Nanobody mutations against a Clostridiales UspA domain

This site asks a binder to satisfy charged and nonpolar groups at once: a helix rich in acidic side chains runs beside exposed leucines and a strand with free backbone hydrogen-bonding groups. The target is a UspA domain-containing protein from a Clostridiales bacterium. Nothing here has been made or tested; all structures and outcomes are computed.

Target sequence: MNKILIPIDQSEHSMKSFEYADQLYEKYQSEITVLNVQKKVYDGDKPADEILKRAEEYFNRREIPVVLRAEKTNDIAEKILEISEKDGFDLIIMTSHGMNAGKRLRLGSVTNKVVYHVKTPILVVK

Starting nanobody: QVQLQESGGGLVQPGGSLTLSCAASGYDFRYHSMGWFRQAPGKENEGVAAIAALSGATTYADSVKGRFTISRDNAKDTVYLRMNSLKPEDTAIYYCASLLQGSLRRSAVAYWGQGTQVTVSS

Backbone model:
């Protein structure tokens, strides 16, 4: 397990994903990338900097190297898939819930679309 | 291509001040922690100062606390090291570095700059 991608949104569930990545880092010294993807024209979300700061603080406190990335796009799931494939990630860690997931299905719409199309191994965290 | 280019080094008398600059290109500067390292003649490379990408938290080597200040300007993709009350033992090649975490450890360095000489001489 060499390269791990962690797509996150502003929900509280992201912390569980960090904990799993932390455990994998301890065993494999994996390179960890935390990615926030937002829609270009939607302004109701927190700024990517605010969202990614939680990851920075978590991993810095534990002295774990982390790459932080922010992207804006018209199709969040497709951007996640594109990055996972083109940048050679070995594992994607996502939560089963997002900002909108708690009001609909157990899997959020982004996570569901990623799971359906992904070629990279994926860990969905509840 | 990632490039880190330092400037602002030179010769200064003890007690003087210098400000080093490091211009970054070829990557998304905003999301990378940045640091300054130095190597004095005959000594090992050591971390001097680091600044976290998003929290802005700073860390300094004990030998420079209270005298040196690291800062960053994301609009210019530039990190700075303001050095006050310079001493002869501050003489070194100073390297800008892009970091994977806000740490003074060399293992945190993703990319190194070219280095700029600072000489403090009476």
């Amino acid at each position: 397990m060499n390269k791990i991608l962690i797509p996150i949104d502003q929900s509280e569930h992201s912390m569980k994903s960090f904990e799993y990545a932390d455990q994998l880092y301890e065993k494999y010294q994996s390179e960890i990338t935390v990615l926030n993807v937002q829609k270009k024209v939607y302004d109701g979300d927190k700024p990517a900097d605010e969202i990614l700061k939680r990851a920075e603080e978590y991993f810095n406190r534990r002295e774990i190297p982390v790459v932080l990335r922010a992207e804006k796009t018209n199709d969040i799931a497709e951007k996640i898939l594109e990055i996972s494939e083109k940048d050679g990630f070995d594992l994607i860690i996502m939560t089963s819930h997002g900002m909108n997931a708690g009001k609909r299905l157990r899997l959020g719409s982004v996570t569901n679309k990623v799971v359906y199309h992904v070629k990279t191994p994926i860990l969905v965290v509840k | 291509q990632v490039q880190l280019q330092e400037s602002g080094g030179g010769l200064v008398q003890p007690g003087g001040s210098l400000t080093l600059s490091c211009a970054a290109s070829g990557y998304d500067f905003r999301y990378h922690s940045m640091g300054w390292f130095r190597q004095a003649p005959g000594k090992e490379n050591e971390g001097v100062a680091a600044i976290a990408a998003l929290s802005g938290a700073t860390t300094y080597a004990d030998s420079v606390k209270g005298r040196f200040t690291i800062s960053r300007d994301n609009a210019k993709d530039t990190v700075y090291l303001r050095m006050n009350s310079l001493k002869p033992e501050d003489t070194a090649i100073y390297y800008c570095a892009s970091l994977l975490q806000g740490s003074l450890r060399r293992s945190a360095v993703a990319y190194w700059g070219q280095g700029t000489q600072v000489t403090v001489s009476s």

Numbering is sequential along each chain, not by an antibody scheme. Every mutation is in the binder and is applied to the baseline, the best design so far.

Variant 1. L54G removes a CDR2 side chain that packs against the target's Asp49, Leu52, Lys53, Glu56 and Leu68. The predicted outcome is a large loss of binding. No reliable pose emerges, suggesting that the leucine anchors the loop. The baseline stays.

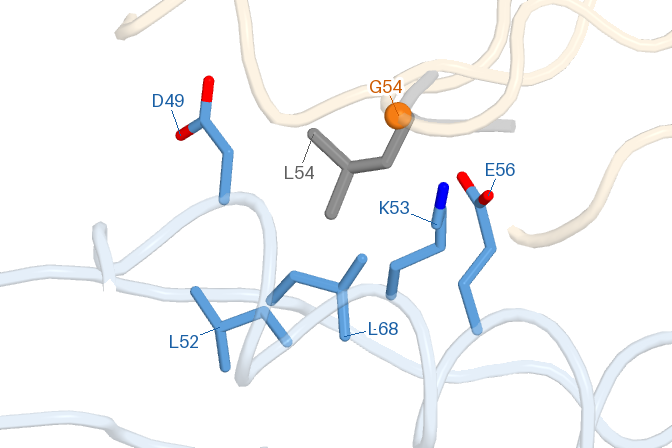
L54G overlaid on the earlier pose near Asp49, Leu52, Lys53, Glu56 and Leu68, with the old side chain gray, the new orange and target residues blue. Only one of the repeated predictions is pictured each time, with dashes for its possible hydrogen bonds; the text goes by what most predictions agree on, which may be fewer bonds.

Variant 2. G102L replaces a CDR3 glycine that only grazes the target's Asn60. Versus the baseline, it is predicted to bind better. The backbone of Leu102 hydrogen-bonds to Asn60, and the binder's Gln101 now reaches the target's Pro65, perhaps because leucine steadies a flexible loop. G102L joins the baseline.

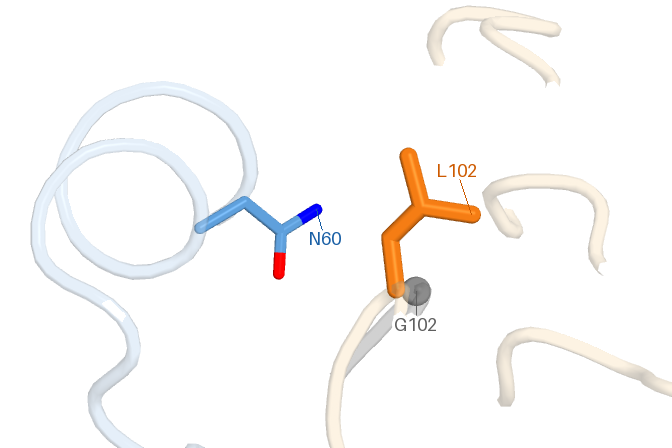
G102L beside the target's Asn60.

Variant 3. Q101M and S107R both alter CDR3. Gln101 lies against the target's Glu63 and Pro65 and hydrogen-bonds to its Ile64 backbone; Ser107 has no lasting contact. The pair is predicted to make a better binder. Met101 keeps the packing without the hydrogen bond, while Arg107 brushes the target's Tyr25 and Glu63. Nonpolar packing or added positive charge could help, but the two are not separated. Both are kept.

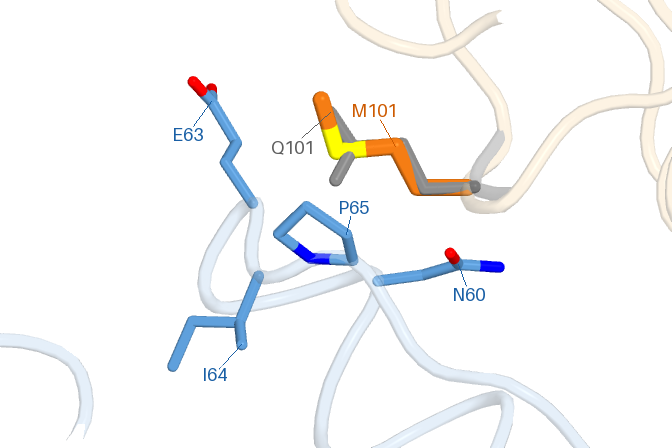
Q101M with the target's Asn60, Glu63, Ile64 and Pro65.

Variant 4. L54W and S55R enlarge neighboring CDR2 residues: Leu54, which rests on the target helix, and Ser55, whose backbone bonds to the target's Glu56. Predicted binding is sharply down. The model cannot place the binder with confidence; either side chain may crowd the helix. Neither is kept.

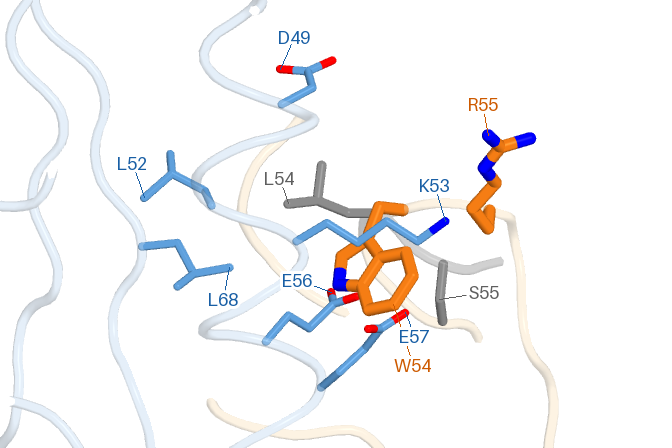
L54W and S55R overlaid on the earlier pose near Asp49, Leu52, Lys53, Glu56, Glu57 and Leu68.

Variant 5. S55F and L102N change residues whose backbones bond to the target's Glu56 and Asn60, respectively. The computed outcome is a large loss of binding. Again there is no dependable pose. A bulky ring at 55 or a polar residue at 102 could be responsible, and both are dropped.

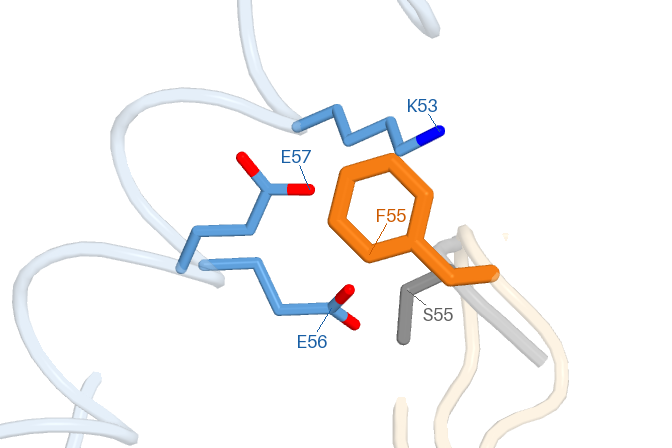
S55F overlaid on the earlier pose near Lys53, Glu56 and Glu57.

Variant 6. S55K changes only the serine whose backbone bonds to the target's Glu56. It is predicted to bind far worse than the baseline. No convincing pose forms, despite nearby glutamates that might attract lysine. All three substitutions at 55 are larger than serine, suggesting limited room. Ser55 stays.

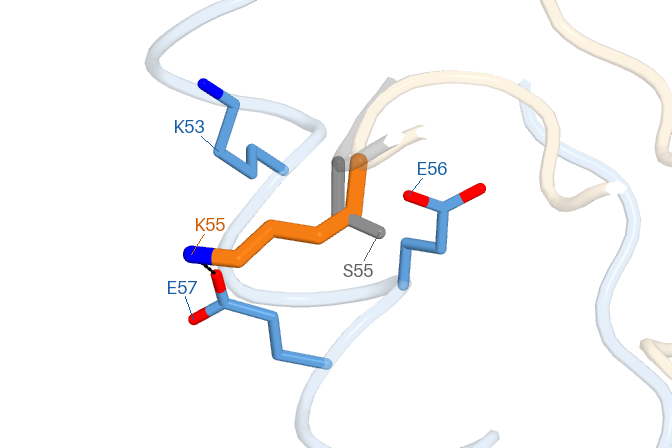
S55K with the target's Lys53, Glu56 and Glu57.

Variant 7. S33Q lengthens a CDR1 residue that scarcely reaches the target's Glu56. The prediction is a better binder. Gln33 packs against Glu56 and hydrogen-bonds to the target's Asn60. The binder's Ser55 gains another bond to Glu56 and contact with Glu57, and its Leu102 settles against Asn60. The longer amide seems to fill a gap and seat the neighboring loops. S33Q enters the baseline.

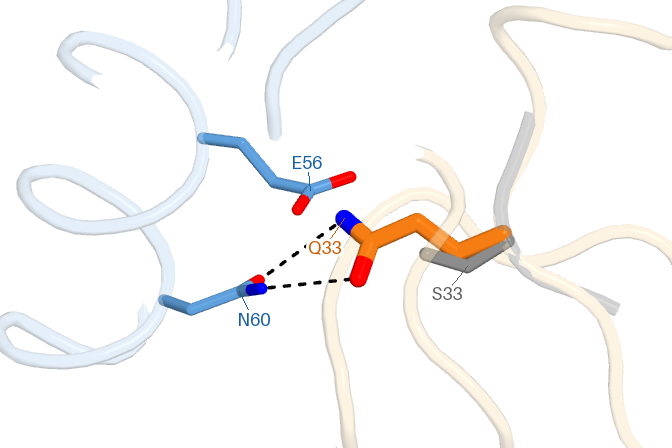
S33Q with the target's Glu56 and Asn60.

Variant 8. Y31W replaces a CDR1 tyrosine that hydrogen-bonds to the target's Asp49 and packs on it, Leu52, Leu68 and Ala70. Predicted binding is about flat. Tryptophan loses the hydrogen bond but keeps the packing and adds the target's Ala48, plausibly an even trade. The baseline retains Tyr31.

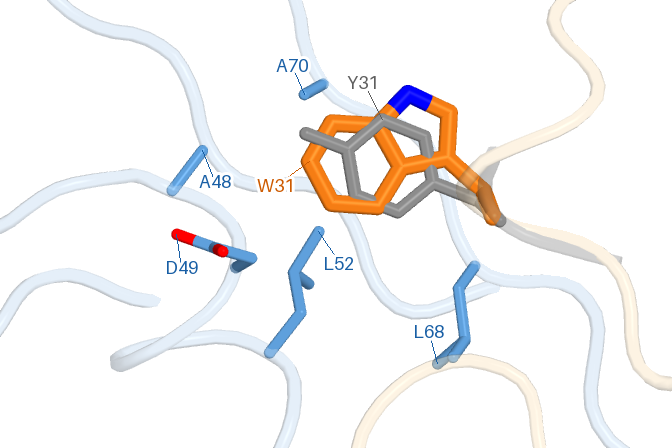
Y31W with the target's Ala48, Asp49, Leu52, Leu68 and Ala70.

Variant 9. A53Q enlarges a CDR2 alanine whose backbone bonds to the target's Glu56. The modelled outcome is a loss of binding. That bond survives, but glutamine adds no contact and the binder's Ser55 leaves the target's Lys53. The extra bulk may shift the loop. Ala53 stays.

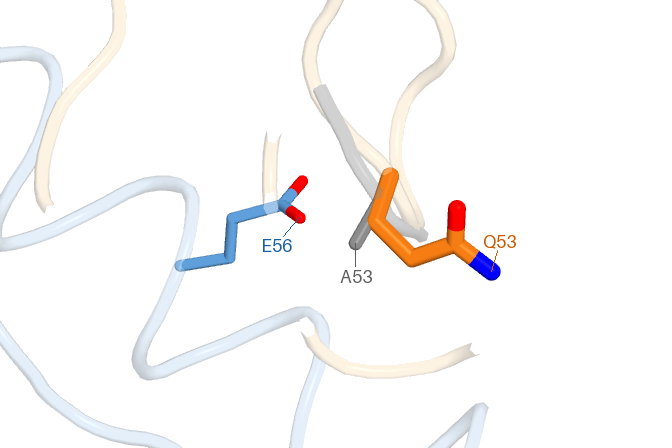
A53Q beside the target's Glu56.

Variant 10. Q33Y replaces the glutamine that spans the target's Glu56 and Asn60. It is expected to bind far worse than the baseline. Tyrosine packs on Glu56 and bonds to its backbone, but the Asn60 bond disappears, and the binder's Ser55 loses the target's Lys53 and Glu57. The rigid ring probably pushes CDR2 aside. Gln33 stays.

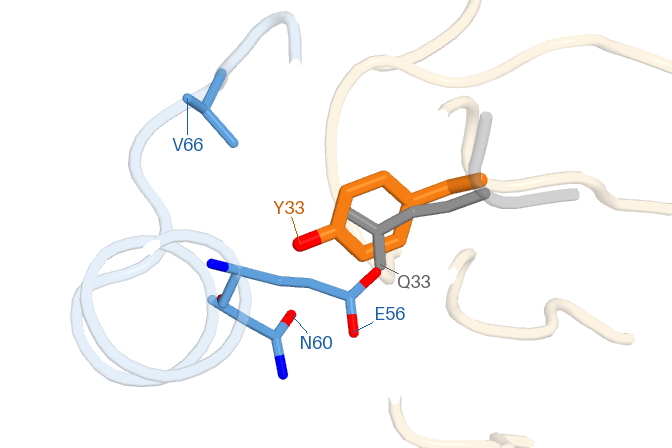
Q33Y with the target's Glu56, Asn60 and Val66.

Variant 11. L54R puts a charge where leucine packs against the target's Asp49, Leu52, Lys53 and Glu56. The prediction is a poorer binder. Arg54 forms a salt bridge with Asp49 but gives up Leu52. The binder's Arg30 loses its own bridge to Asp49, and Ser55 loses Lys53. One bridge apparently just replaces another, at a cost in packing. Leu54 stays.

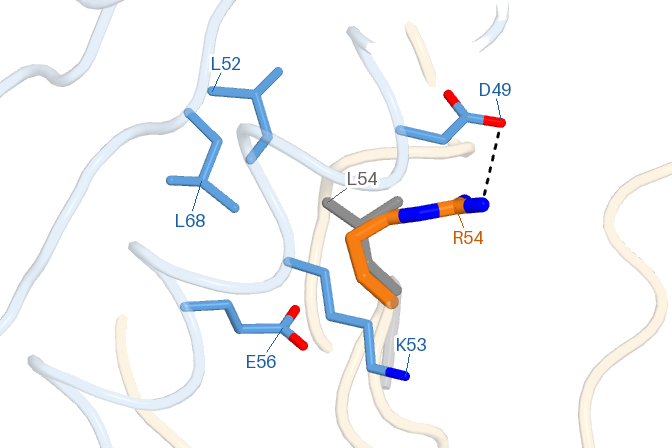
L54R with the target's Asp49, Leu52, Lys53, Glu56 and Leu68.

Variant 12. A53K adds a positive charge at the alanine whose backbone meets the target's Glu56. Computed binding is down. The backbone bond persists, no salt bridge forms, and the binder's Ser55 again parts from the target's Lys53. As with glutamine, size is the likely problem. The baseline is unchanged.

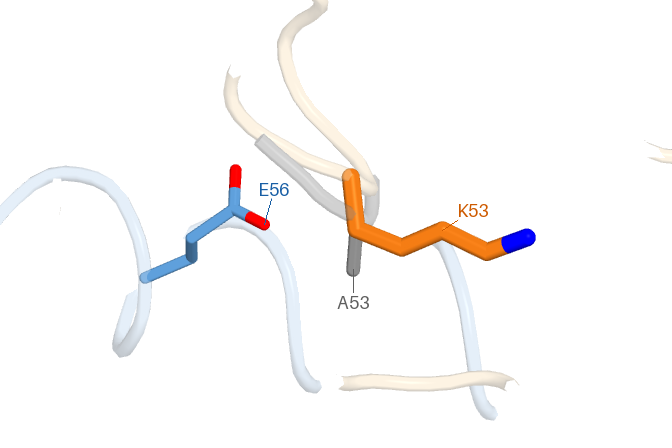
A53K beside the target's Glu56.

Variant 13. A53R places arginine at the same backbone contact with the target's Glu56. The predicted outcome is a large loss of binding. The contact changes match those for lysine, so they do not explain the steeper fall, though arginine's broader tip may be harder to accommodate. It is not kept.

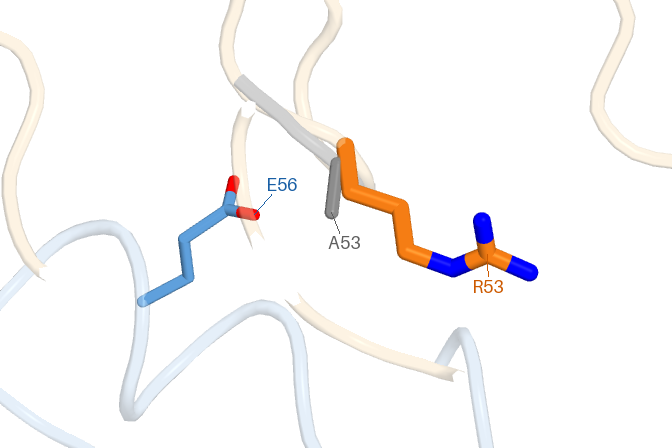
A53R beside the target's Glu56.

Variant 14. A52Q and R107G change two marginal contacts: Ala52 in CDR2 skims the target's Glu56 and Asn60, and Arg107 its Tyr25 and Glu63. Together they are predicted to bind far worse. Gln52 packs on Glu56, while the binder's Gln33 loses that packing and Ser55 loses one Glu56 bond and its Lys53 contact. Gly107 makes no stable contact. Crowding around Glu56 is plausible, but losing arginine may also matter. Both are dropped.

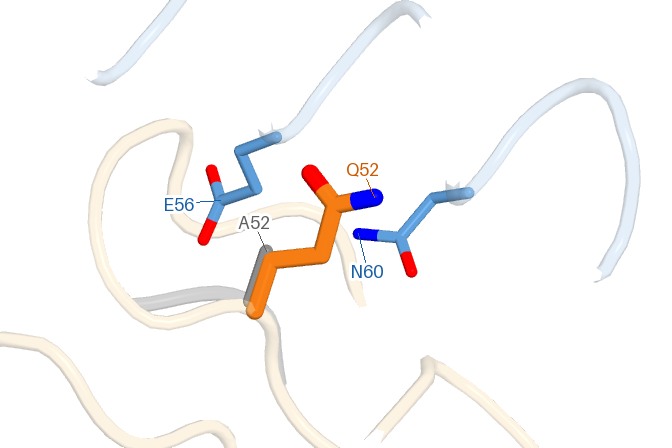
A52Q with the target's Glu56 and Asn60.

Variant 15. A53T and L100I introduce beta-branched side chains. Ala53 bonds to the target's Glu56; Leu100 in CDR3 rests on the target's Pro65 and pairs backbone to backbone with Val66. The prediction is a much poorer binder. Those contacts all remain, yet the binder's Arg30 loses its bridge to Asp49. Branching may distort either loop, but the contacts do not show which. Neither is kept.

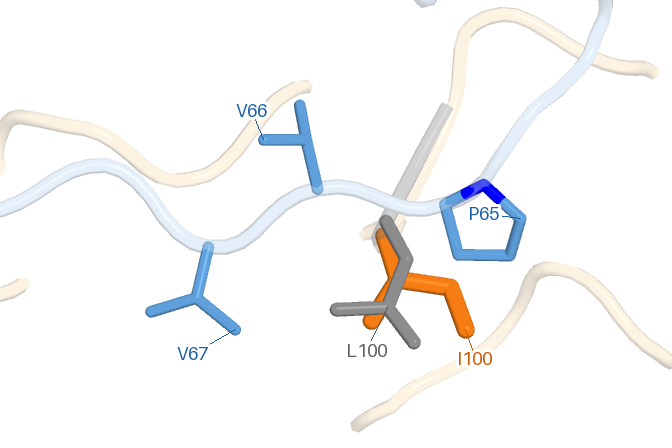
L100I with the target's Pro65, Val66 and Val67.

Variant 16. Y31D and L54I change the two residues that pack on the target's Asp49 and Leu52. Predicted binding is steeply down. Ile54 keeps leucine's contacts, whereas Asp31 gives up the ring's contacts and sits near the like-charged Asp49. The binder's Arg30 loses its bridge, and Ser55 loses Glu57. Repulsion and lost packing are likely causes, although Y31D is not tried alone. The baseline stays.

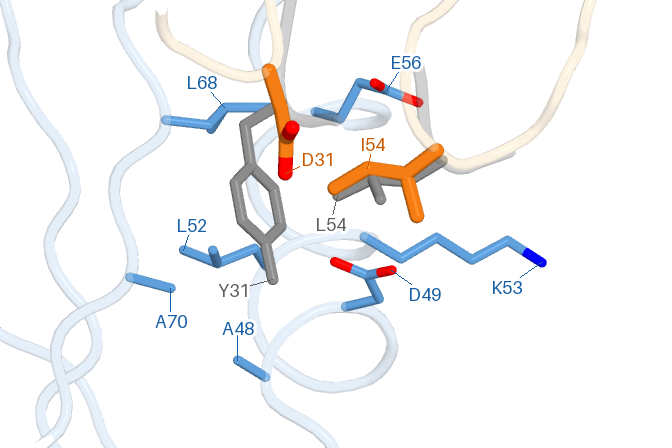
L54I and Y31D with the target's Ala48, Asp49, Leu52, Lys53, Glu56, Leu68 and Ala70.

Variant 17. Q33H swaps the amide touching the target's Glu56 and Asn60 for a small ring. It is modelled to bind worse than the baseline. Histidine preserves both contacts, but the binder's Ser55 loses packing on Lys53 and Glu57, and Leu102 loses packing on Asn60. Glutamine's flexibility may let these neighbors sit closer. Gln33 stays.

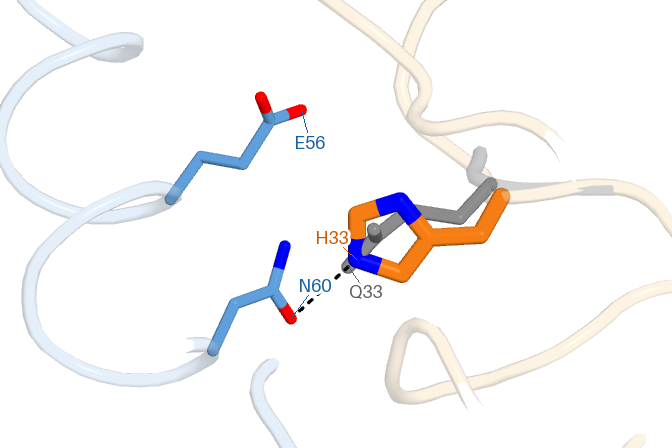
Q33H with the target's Glu56 and Asn60.

Variant 18. L54Y and L100S replace the leucines lying on the target's helix and on its Pro65. The computed outcome is a large loss of binding. Tyr54 adds contact with the target's Leu68, and Ser100 keeps the Pro65 and Val66 contacts. The binder's Tyr31, however, leaves Asp49 and Leu52 and bonds to the Ala70 backbone. The new ring may displace it, and serine covers less of the proline. Neither is kept.

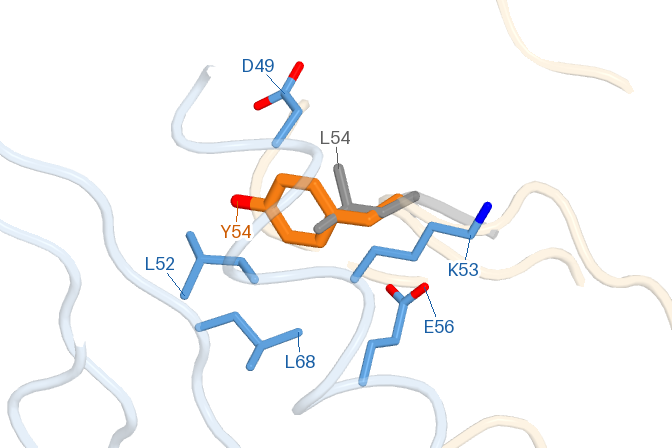
L54Y with the target's Asp49, Leu52, Lys53, Glu56 and Leu68.

The best design is variant 7, carrying S33Q, Q101M, G102L and S107R. It has a confidently modelled interface and is predicted to bind far better than the starting nanobody.

Final sequence: QVQLQESGGGLVQPGGSLTLSCAASGYDFRYHQMGWFRQAPGKENEGVAAIAALSGATTYADSVKGRFTISRDNAKDTVYLRMNSLKPEDTAIYYCASLLMLSLRRRAVAYWGQGTQVTVSS

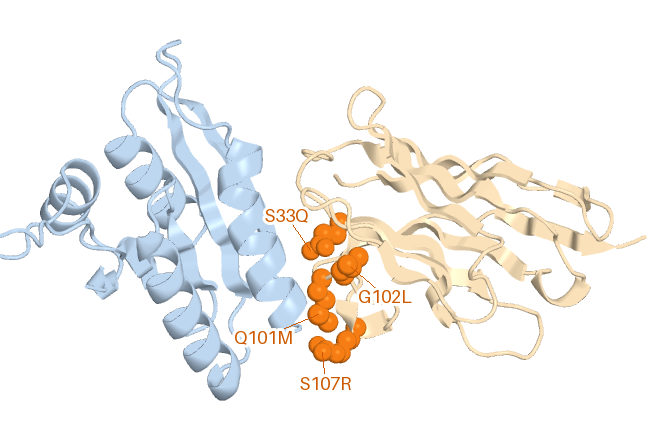
The final complex, with the target pale blue, the binder pale orange and side chains that differ from the start as orange spheres.

The predictions favor covering the target's nonpolar patch around Leu52 with an aromatic residue at binder position 31 and leucine at 54, while Arg30 pairs with Asp49. Around the target's Glu56 and Asn60, they favor a flexible amide at 33 and small residues at 53, 55 and possibly 52, leaving the CDR2 backbone free to bond to Glu56. In CDR3, the preferred design has Leu100 against the target's Pro65 and Val66, Met101 along Glu63 to Pro65, Leu102 on Asn60 and Arg105 bridging to Glu63; Arg107 is peripheral and its contribution uncertain. The predictions disfavor rings at 33, glycine or arginine at 54, larger side chains at 53 or 55, and probably an acid at 31. Although the site is acidic, added positive charge at 53, 54 or 55 is predicted to weaken binding.